The target is a putative lumazine-binding protein from Burkholderiales.

Target sequence: MSFNKNINSIADYEEVKTVIEKGYLKGAIEGNFDLVMTTFHPDATMYGYSEGSLTSGSIRNLADYIEQFGPSKNMTTRIDVLSMTPTTATVRIELENAACGKNYTDYHQLIKLDGKWKVVSKLFHMYD

Starting minibinder sequence: SKEEEKKEILEKIDRATKAFSKFMARVASSKDPNSPETQQKVRARARMFFRFVEKLISEYEALQ

In silico complex, binder last:
Amino acid sequence: MSFNKNINSIADYEEVKTVIEKGYLKGAIEGNFDLVMTTFHPDATMYGYSEGSLTSGSIRNLADYIEQFGPSKNMTTRIDVLSMTPTTATVRIELENAACGKNYTDYHQLIKLDGKWKVVSKLFHMYD
Amino acid sequence: SKEEEKKEILEKIDRATKAFSKFMARVASSKDPNSPETQQKVRARARMFFRFVEKLISEYEALQ
């Protein structure tokens, strides 16, 4: 066993931000679900409330969102990496002016899988 | 231009309406369309849809 605390945190920090920016966020802005999915593990889940009803289950629920509301072309975002280890990350994302007209806070849990960062869980809060 | 903005709003309404119709068709063909859980999801989706369209209509009218 290695005691190596070699956290390449600067490089991994940038990779986690890039994976979210170039997939999830860019895909949402363009209305491109295939691009969104490049951020997510195919088995990823999402949970959050919309109009009093819990969205739960597969991350593929985002396809329904994009189909309904289209691209979030005027959305602005901020990414805060809250915590990292060599193989895990917790990220908070603020999203303003999404396609549906709402603001959101997302919490994403990521894992490093085969050298690549993927989101496995999304929690969200929709602001009124 | 105002004309371009108006056309974009109408396209958004059309897209949202088609998406809502597809959702309702999926509900109608599901295993348990009348369950309380399914109907709660239907009500929530409908609320999101109508509030979105109402906002779009207001924006359209503001562009006179």

All structures and binding effects described here are model predictions, and experiments might show otherwise.

The first design applies A44K+F52L to the starting binder, which serves as the template. The binder's Ala44 rests against the target's Ser53, and its Phe52 against the target's Phe69 and Cys100. This design underperforms in silico by a wide margin. No reliable complex emerges, so the damage could come from the long, charged lysine, the missing aromatic ring, or both.

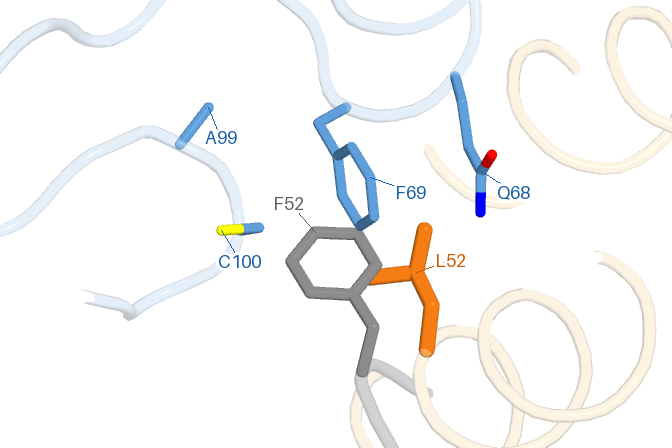
F52L near the target's Gln68, Phe69, Ala99 and Cys100, with the old side chain in gray, the new one in orange and target residues in blue. In every panel, a dashed line is a polar contact in that particular model; the text counts only contacts that most of the models share.

A44L+R45K enlarges the same alanine and replaces Arg45, which lies against the target's Gln68 and hydrogen-bonds to it. The pair is predicted to weaken binding. Leu44 reaches the target's Ser50 as well as Ser53, but Lys45 only grazes Asp64 and Gln68, and the binder's Arg47 and Met48 lose their packing against Glu51. The added bulk and the lost hydrogen bond are both plausible causes.

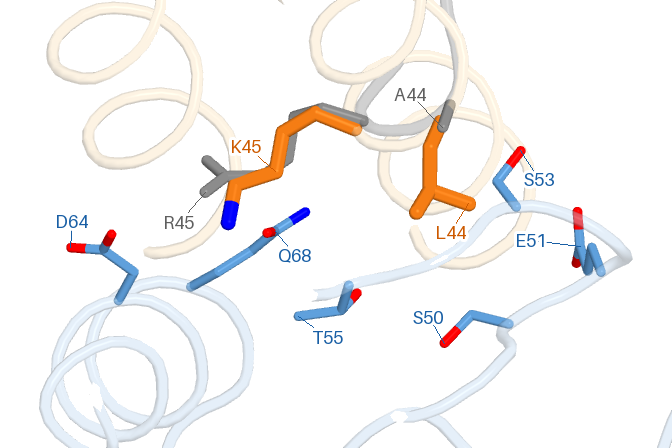
A44L+R45K with the target's Ser50, Glu51, Ser53, Thr55, Asp64 and Gln68.

F52M alone exchanges the ring that meets the target's Phe69 and Cys100 for a flexible thioether. Predicted binding weakens sharply, and the binder cannot be placed with confidence. Since methionine is also hydrophobic, the site probably needs the flat, rigid shape of phenylalanine as well as its nonpolar character.

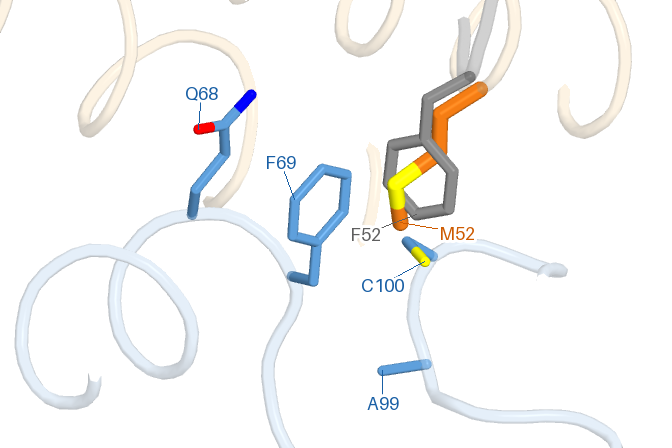
F52M beside the target's Gln68, Phe69, Ala99 and Cys100.

E8R+F52Y reverses the charge of Glu8, which forms a salt bridge with the target's Lys73, and adds a hydroxyl to the ring touching Phe69 and Cys100. The design falls far below the template in silico and has no dependable bound structure. Arginine may repel Lys73, or the hydroxyl may fit poorly in a nonpolar site; the two effects cannot be separated.

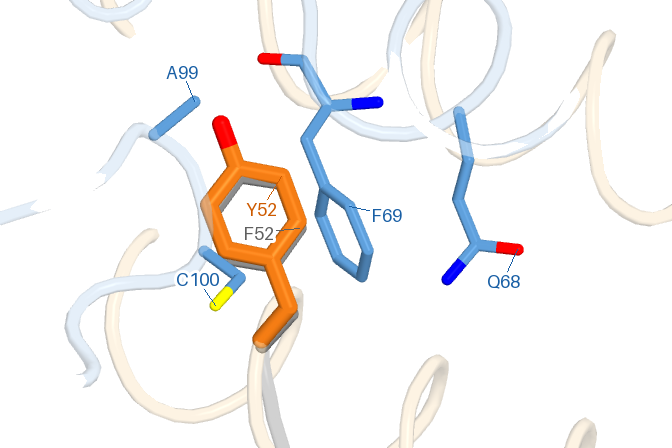
F52Y, overlaid on the template's pose, near the target's Gln68, Phe69, Ala99 and Cys100.

K41N shortens a binder lysine that only brushes the target's Ser53. Predicted binding is essentially unchanged, and the template stays. Asn41 lies against the target's Thr55 and Ser56 and hydrogen-bonds to Ser56, including its backbone, while the binder's Glu37 also bonds to that serine. However, Arg45 loses its hydrogen bond to Gln68, which may cancel these gains.

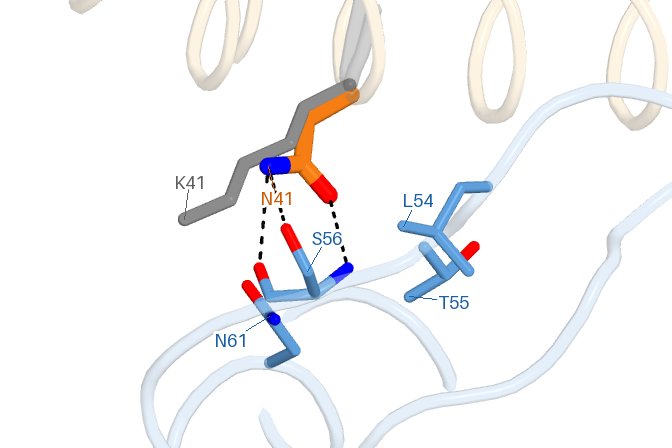
K41N, with the old binder overlaid on the new pose, beside the target's Leu54, Thr55, Ser56 and Asn61.

R51H removes an arginine that packs against the target's Glu51 and forms a salt bridge with it. The design performs on a par with the template in silico and is not kept. His51 hydrogen-bonds to the same glutamate, and the binder's Lys55 gains contact with the target's Gly101. A neutral polar partner therefore seems sufficient for Glu51.

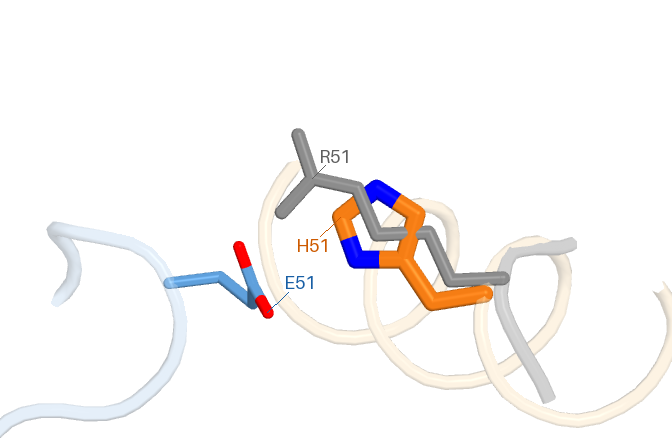
R51H next to the target's Glu51.

R45L+M48N replaces the arginine bonded to the target's Gln68, together with the methionine that contacts its Glu51, Phe69, Cys100 and Met126. A large loss of binding is predicted, with no credible docked arrangement. A short polar amide would be a poor substitute for methionine among mostly nonpolar neighbours, although this design alone cannot assign the loss.

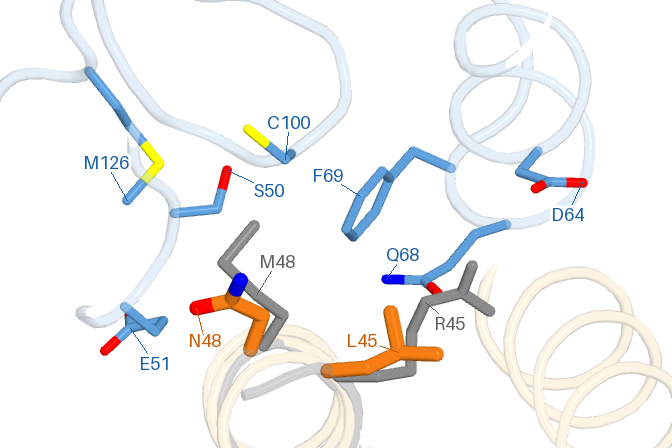
R45L+M48N, overlaid on the template's pose, with the target's Ser50, Glu51, Asp64, Gln68, Phe69, Cys100 and Met126.

In R47E+F52A, the binder gives up an arginine lying against the target's Glu51 and the ring that covers Phe69 and Cys100. It underperforms severely in silico, and its placement is uncertain. Losing the ring could suffice, given F52M, though a new negative charge near Glu51 may contribute.

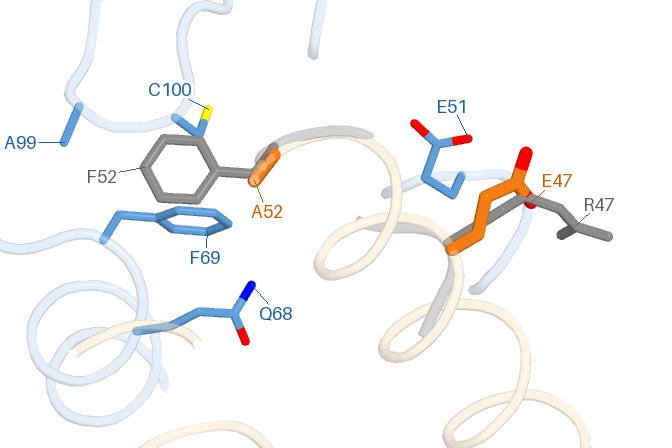
R47E+F52A, overlaid on the template's pose, with the target's Glu51, Gln68, Phe69, Ala99 and Cys100.

R45L+R51S replaces the arginines that hydrogen-bond to the target's Gln68 and pair with its Glu51, respectively. The combination is predicted to strengthen binding and becomes the template. Leu45 nestles against the target's Asp64, Tyr65 and Gln68, while Ser51 hydrogen-bonds to Glu51. The binder's Phe23 now meets Asp64, and its Gln40 reaches Leu54 and Ser56. A compact hydrophobic side chain plausibly suits the surface around Tyr65, but neither change is isolated. Leucine's presence here also points to M48N as the likelier problem in R45L+M48N.

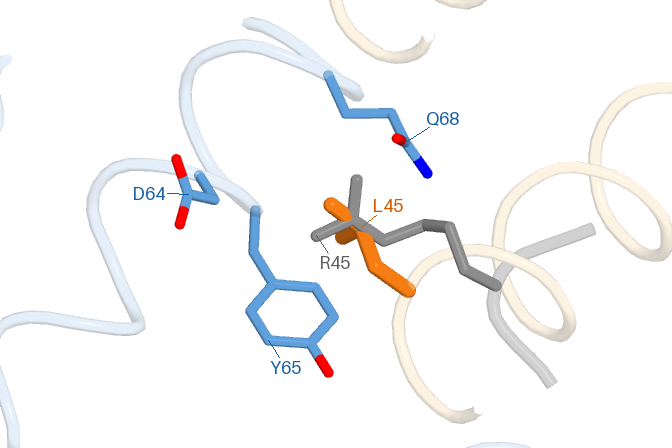
R45L against the target's Asp64, Tyr65 and Gln68.

F49L trims a binder ring that rests on the target's Gln68. The computed result is about level with the template, which is retained. Leu49 makes only slight contact with Gln68 and Phe69, and the binder's Met48 slips away from Glu51 and Met126. A ring appears less important here than at position 52, although the contacts do not explain why these losses cost so little.

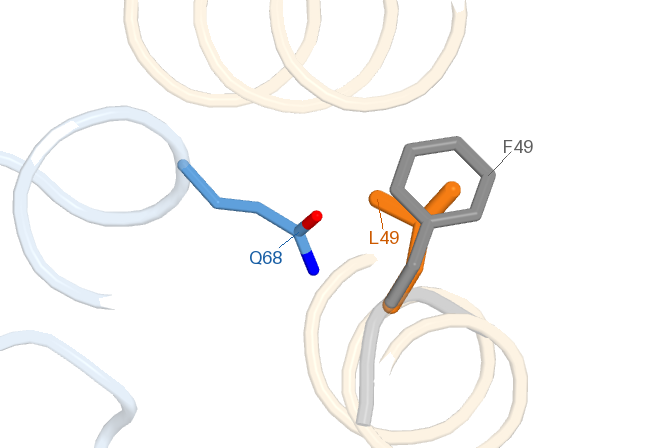
F49L beside the target's Gln68.

K41N is now made in the template carrying Leu45 and Ser51, where Lys41 contacts the target's Asn61. This design outperforms the template in silico and replaces it. Asn41 hydrogen-bonds to the backbone of the target's Ser56, the binder's Glu37 bonds to Ser56 in place of Gln40, and Ala16 meets Gln68. Gln40 gains a backbone hydrogen bond with the target's Ser53, while Arg47 loses its bond to that residue. The short amide seems well matched to the exposed backbone, and may help now because there is no Arg45 bond to sacrifice.

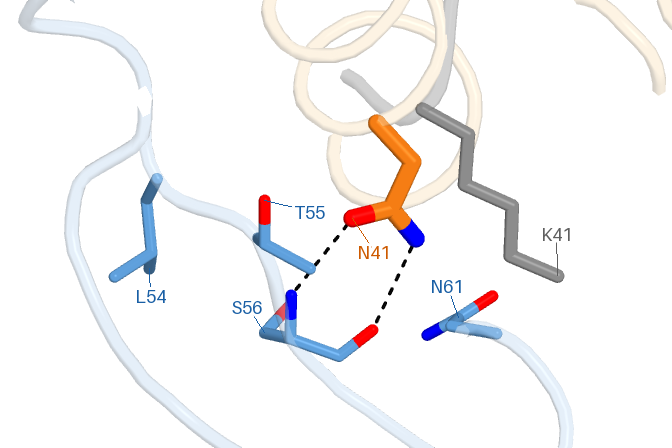
K41N with the target's Leu54, Thr55, Ser56 and Asn61.

F23K+F49S makes two aromatic positions polar: Phe23, which contacts the target's Asp64, and Phe49, which contacts its Gln68. Weaker binding is predicted. Lys23 forms a salt bridge with Asp64 and Ser49 a hydrogen bond with Gln68, while the binder's Ala16 loses touch with Gln68. The new polar bonds probably fail to repay the lost nonpolar packing, some of which may hold the binder's helices together.

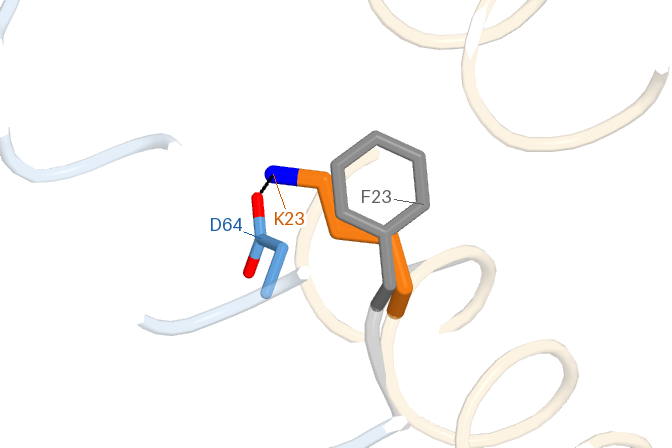
F23K beside the target's Asp64.

Q40G+R47G removes two side chains. Gln40 lies against the target's Leu54 and has a backbone hydrogen bond with Ser53, whereas Arg47 contacts Glu51 and bonds to its backbone. The design outperforms the template in silico, and both changes are carried forward. The glycines scarcely reach those residues, and the binder's Glu37 loses its hydrogen bond to Ser56, so the contacts do not account for the gain. Removing long, flexible side chains may relieve crowding, even though glycine generally destabilizes helices.

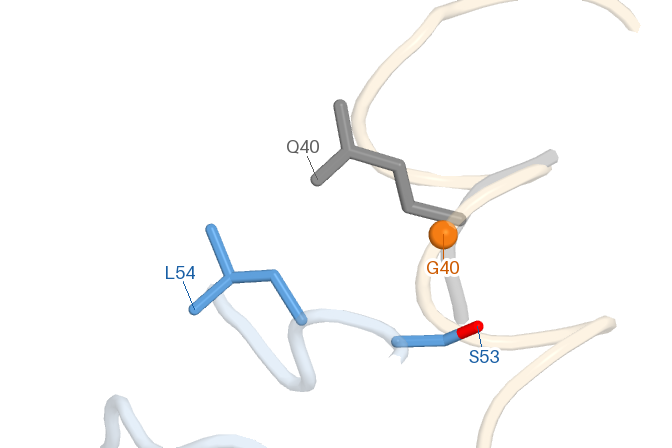
Q40G near the target's Ser53 and Leu54.

F23Y adds a hydroxyl to the ring lying on the target's Asp64. It leaves predicted binding much as it was and is not adopted. Tyr23 keeps the same packing without a new hydrogen bond, suggesting that the hydroxyl is accommodated but adds little.

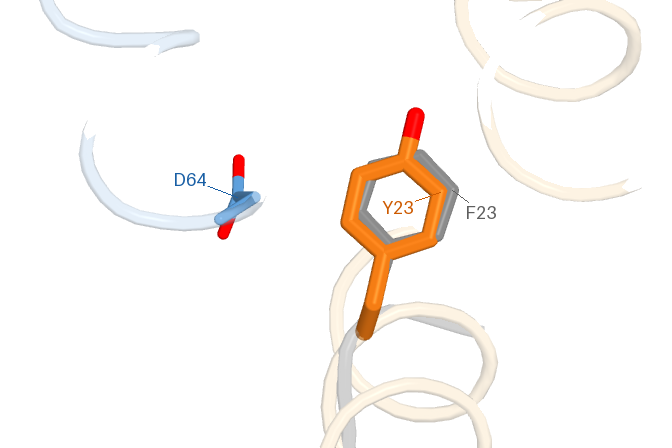
F23Y next to the target's Asp64.

A44L+F52Q enlarges the alanine facing the target's Ser53 and puts an amide in place of the ring on Phe69 and Cys100. The design underperforms heavily in silico, yielding no trustworthy complex. Leu44 still allowed docking in A44L+R45K, so glutamine is the stronger suspect, though the template has since changed.

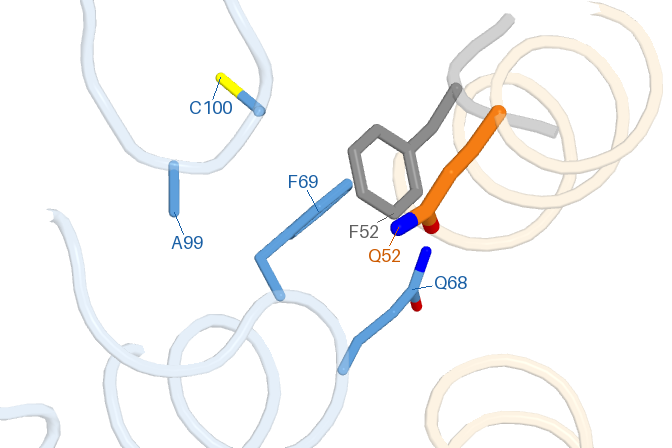
F52Q with the target's Gln68, Phe69, Ala99 and Cys100.

R26Q+L45F neutralizes Arg26, the salt-bridge partner of the target's Asp64, and enlarges Leu45, which contacts Tyr65 and Gln68 and has a backbone hydrogen bond with the latter. Together they are predicted to weaken binding. Gln26 hardly reaches Asp64, and Phe45 lies against Asn61, Asp64 and Tyr65 but no longer Gln68. The binder's Met48 also loses contact with Glu51. Either the missing charge pair or an oversized ring could be responsible.

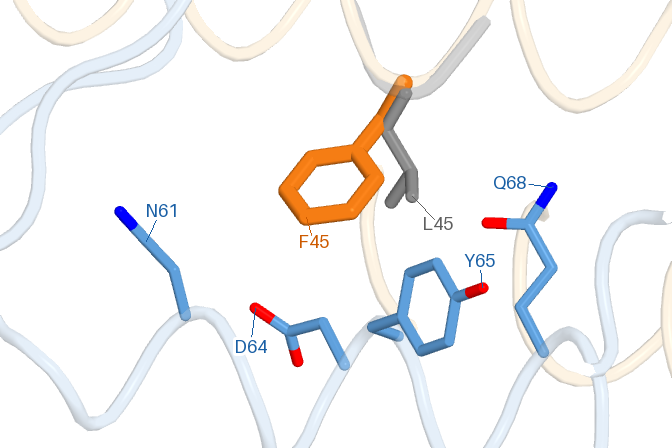
L45F with the target's Asn61, Asp64, Tyr65 and Gln68.

F52E places a negative charge where the binder's ring meets the target's Phe69 and Cys100. Binding is predicted to become far weaker. Glu52 still touches Phe69 but not Cys100, Leu45 loses its contact with Tyr65 and its bond with Gln68, and Ala16 separates from Gln68. A carboxylate is costly to shield from water, and without the ring the wider interface appears to loosen.

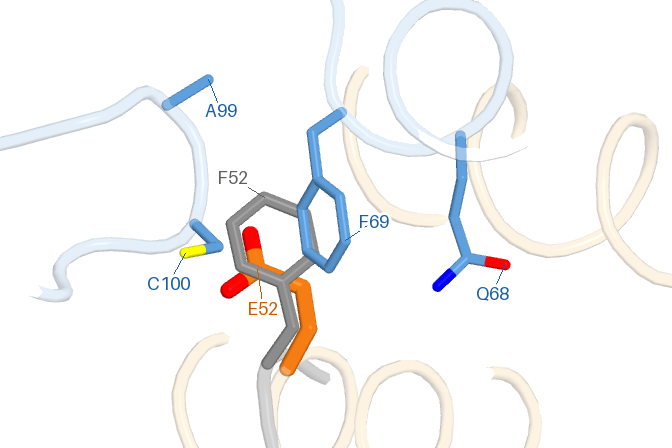
F52E beside the target's Gln68, Phe69, Ala99 and Cys100.

R15E+E37F reverses the charge of Arg15, which rests on the target's Gly70, and substitutes a ring for Glu37, which rests on Ser56. This design greatly underperforms the template in silico, and no bound structure is convincing. Glu15 may be repelled by the target's nearby Glu67, or Phe37 may be too bulky beside Ser56, but both explanations are tentative.

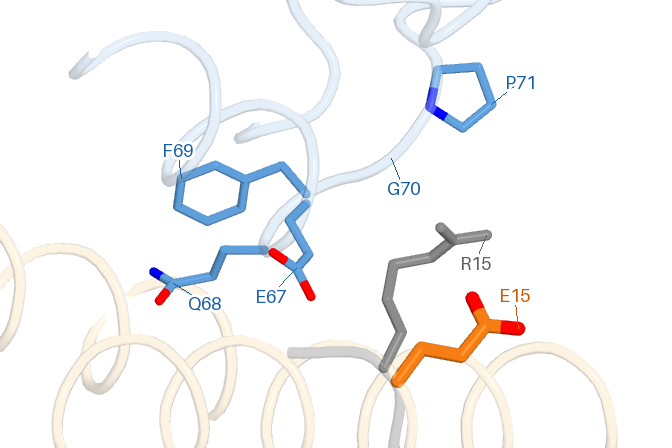
R15E, overlaid on the template's pose, with the target's Glu67, Gln68, Phe69, Gly70 and Pro71.

The best design overall carries Q40G+K41N+R45L+R47G+R51S. It far outperforms the starting binder in silico, and its interface is predicted with confidence.

Final sequence: SKEEEKKEILEKIDRATKAFSKFMARVASSKDPNSPETQGNVRALAGMFFSFVEKLISEYEALQ

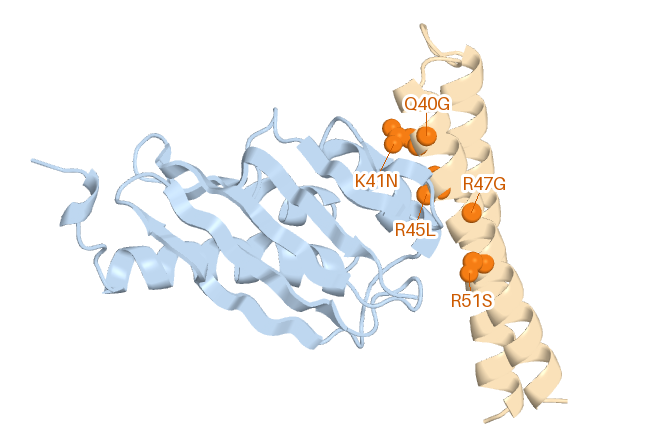
The final complex, with the target in pale blue, the binder in pale orange and side chains that differ from the start as orange spheres.

Against this target, the predictions favor a hydrophobic centre on the binder's second helix. Phe52 covers the target's Phe69 and Cys100, and every design that replaces it does far worse, including those that change nothing else. Met48 spans the target's Ser50, Glu51, Tyr65, Phe69, Cys100 and Met126, and probably needs to remain long and nonpolar. Position 45 is best served by a medium hydrophobic side chain, leucine, against Tyr65 and Gln68, while position 49 accepts phenylalanine or leucine.

Around this centre, the predictions favor short side chains: asparagine at 41 for the backbone of the target's Ser56, alanine at 44, serine at 51, and the glycine pair at 40 and 47. On the first helix, they support a ring at 23 and retaining Arg26 opposite the target's Asp64. Lys22 pairs with Glu67, and Ala16 and Ala19 lie against Gln68, but these positions are untested.

The clearest thing to avoid is replacing Phe52. Paired changes also argue, less certainly, against a polar residue at 48, extra bulk at 37, 44 or 45, charge reversal at 8 or 15, and trading the rings at 23 and 49 for polar bonds.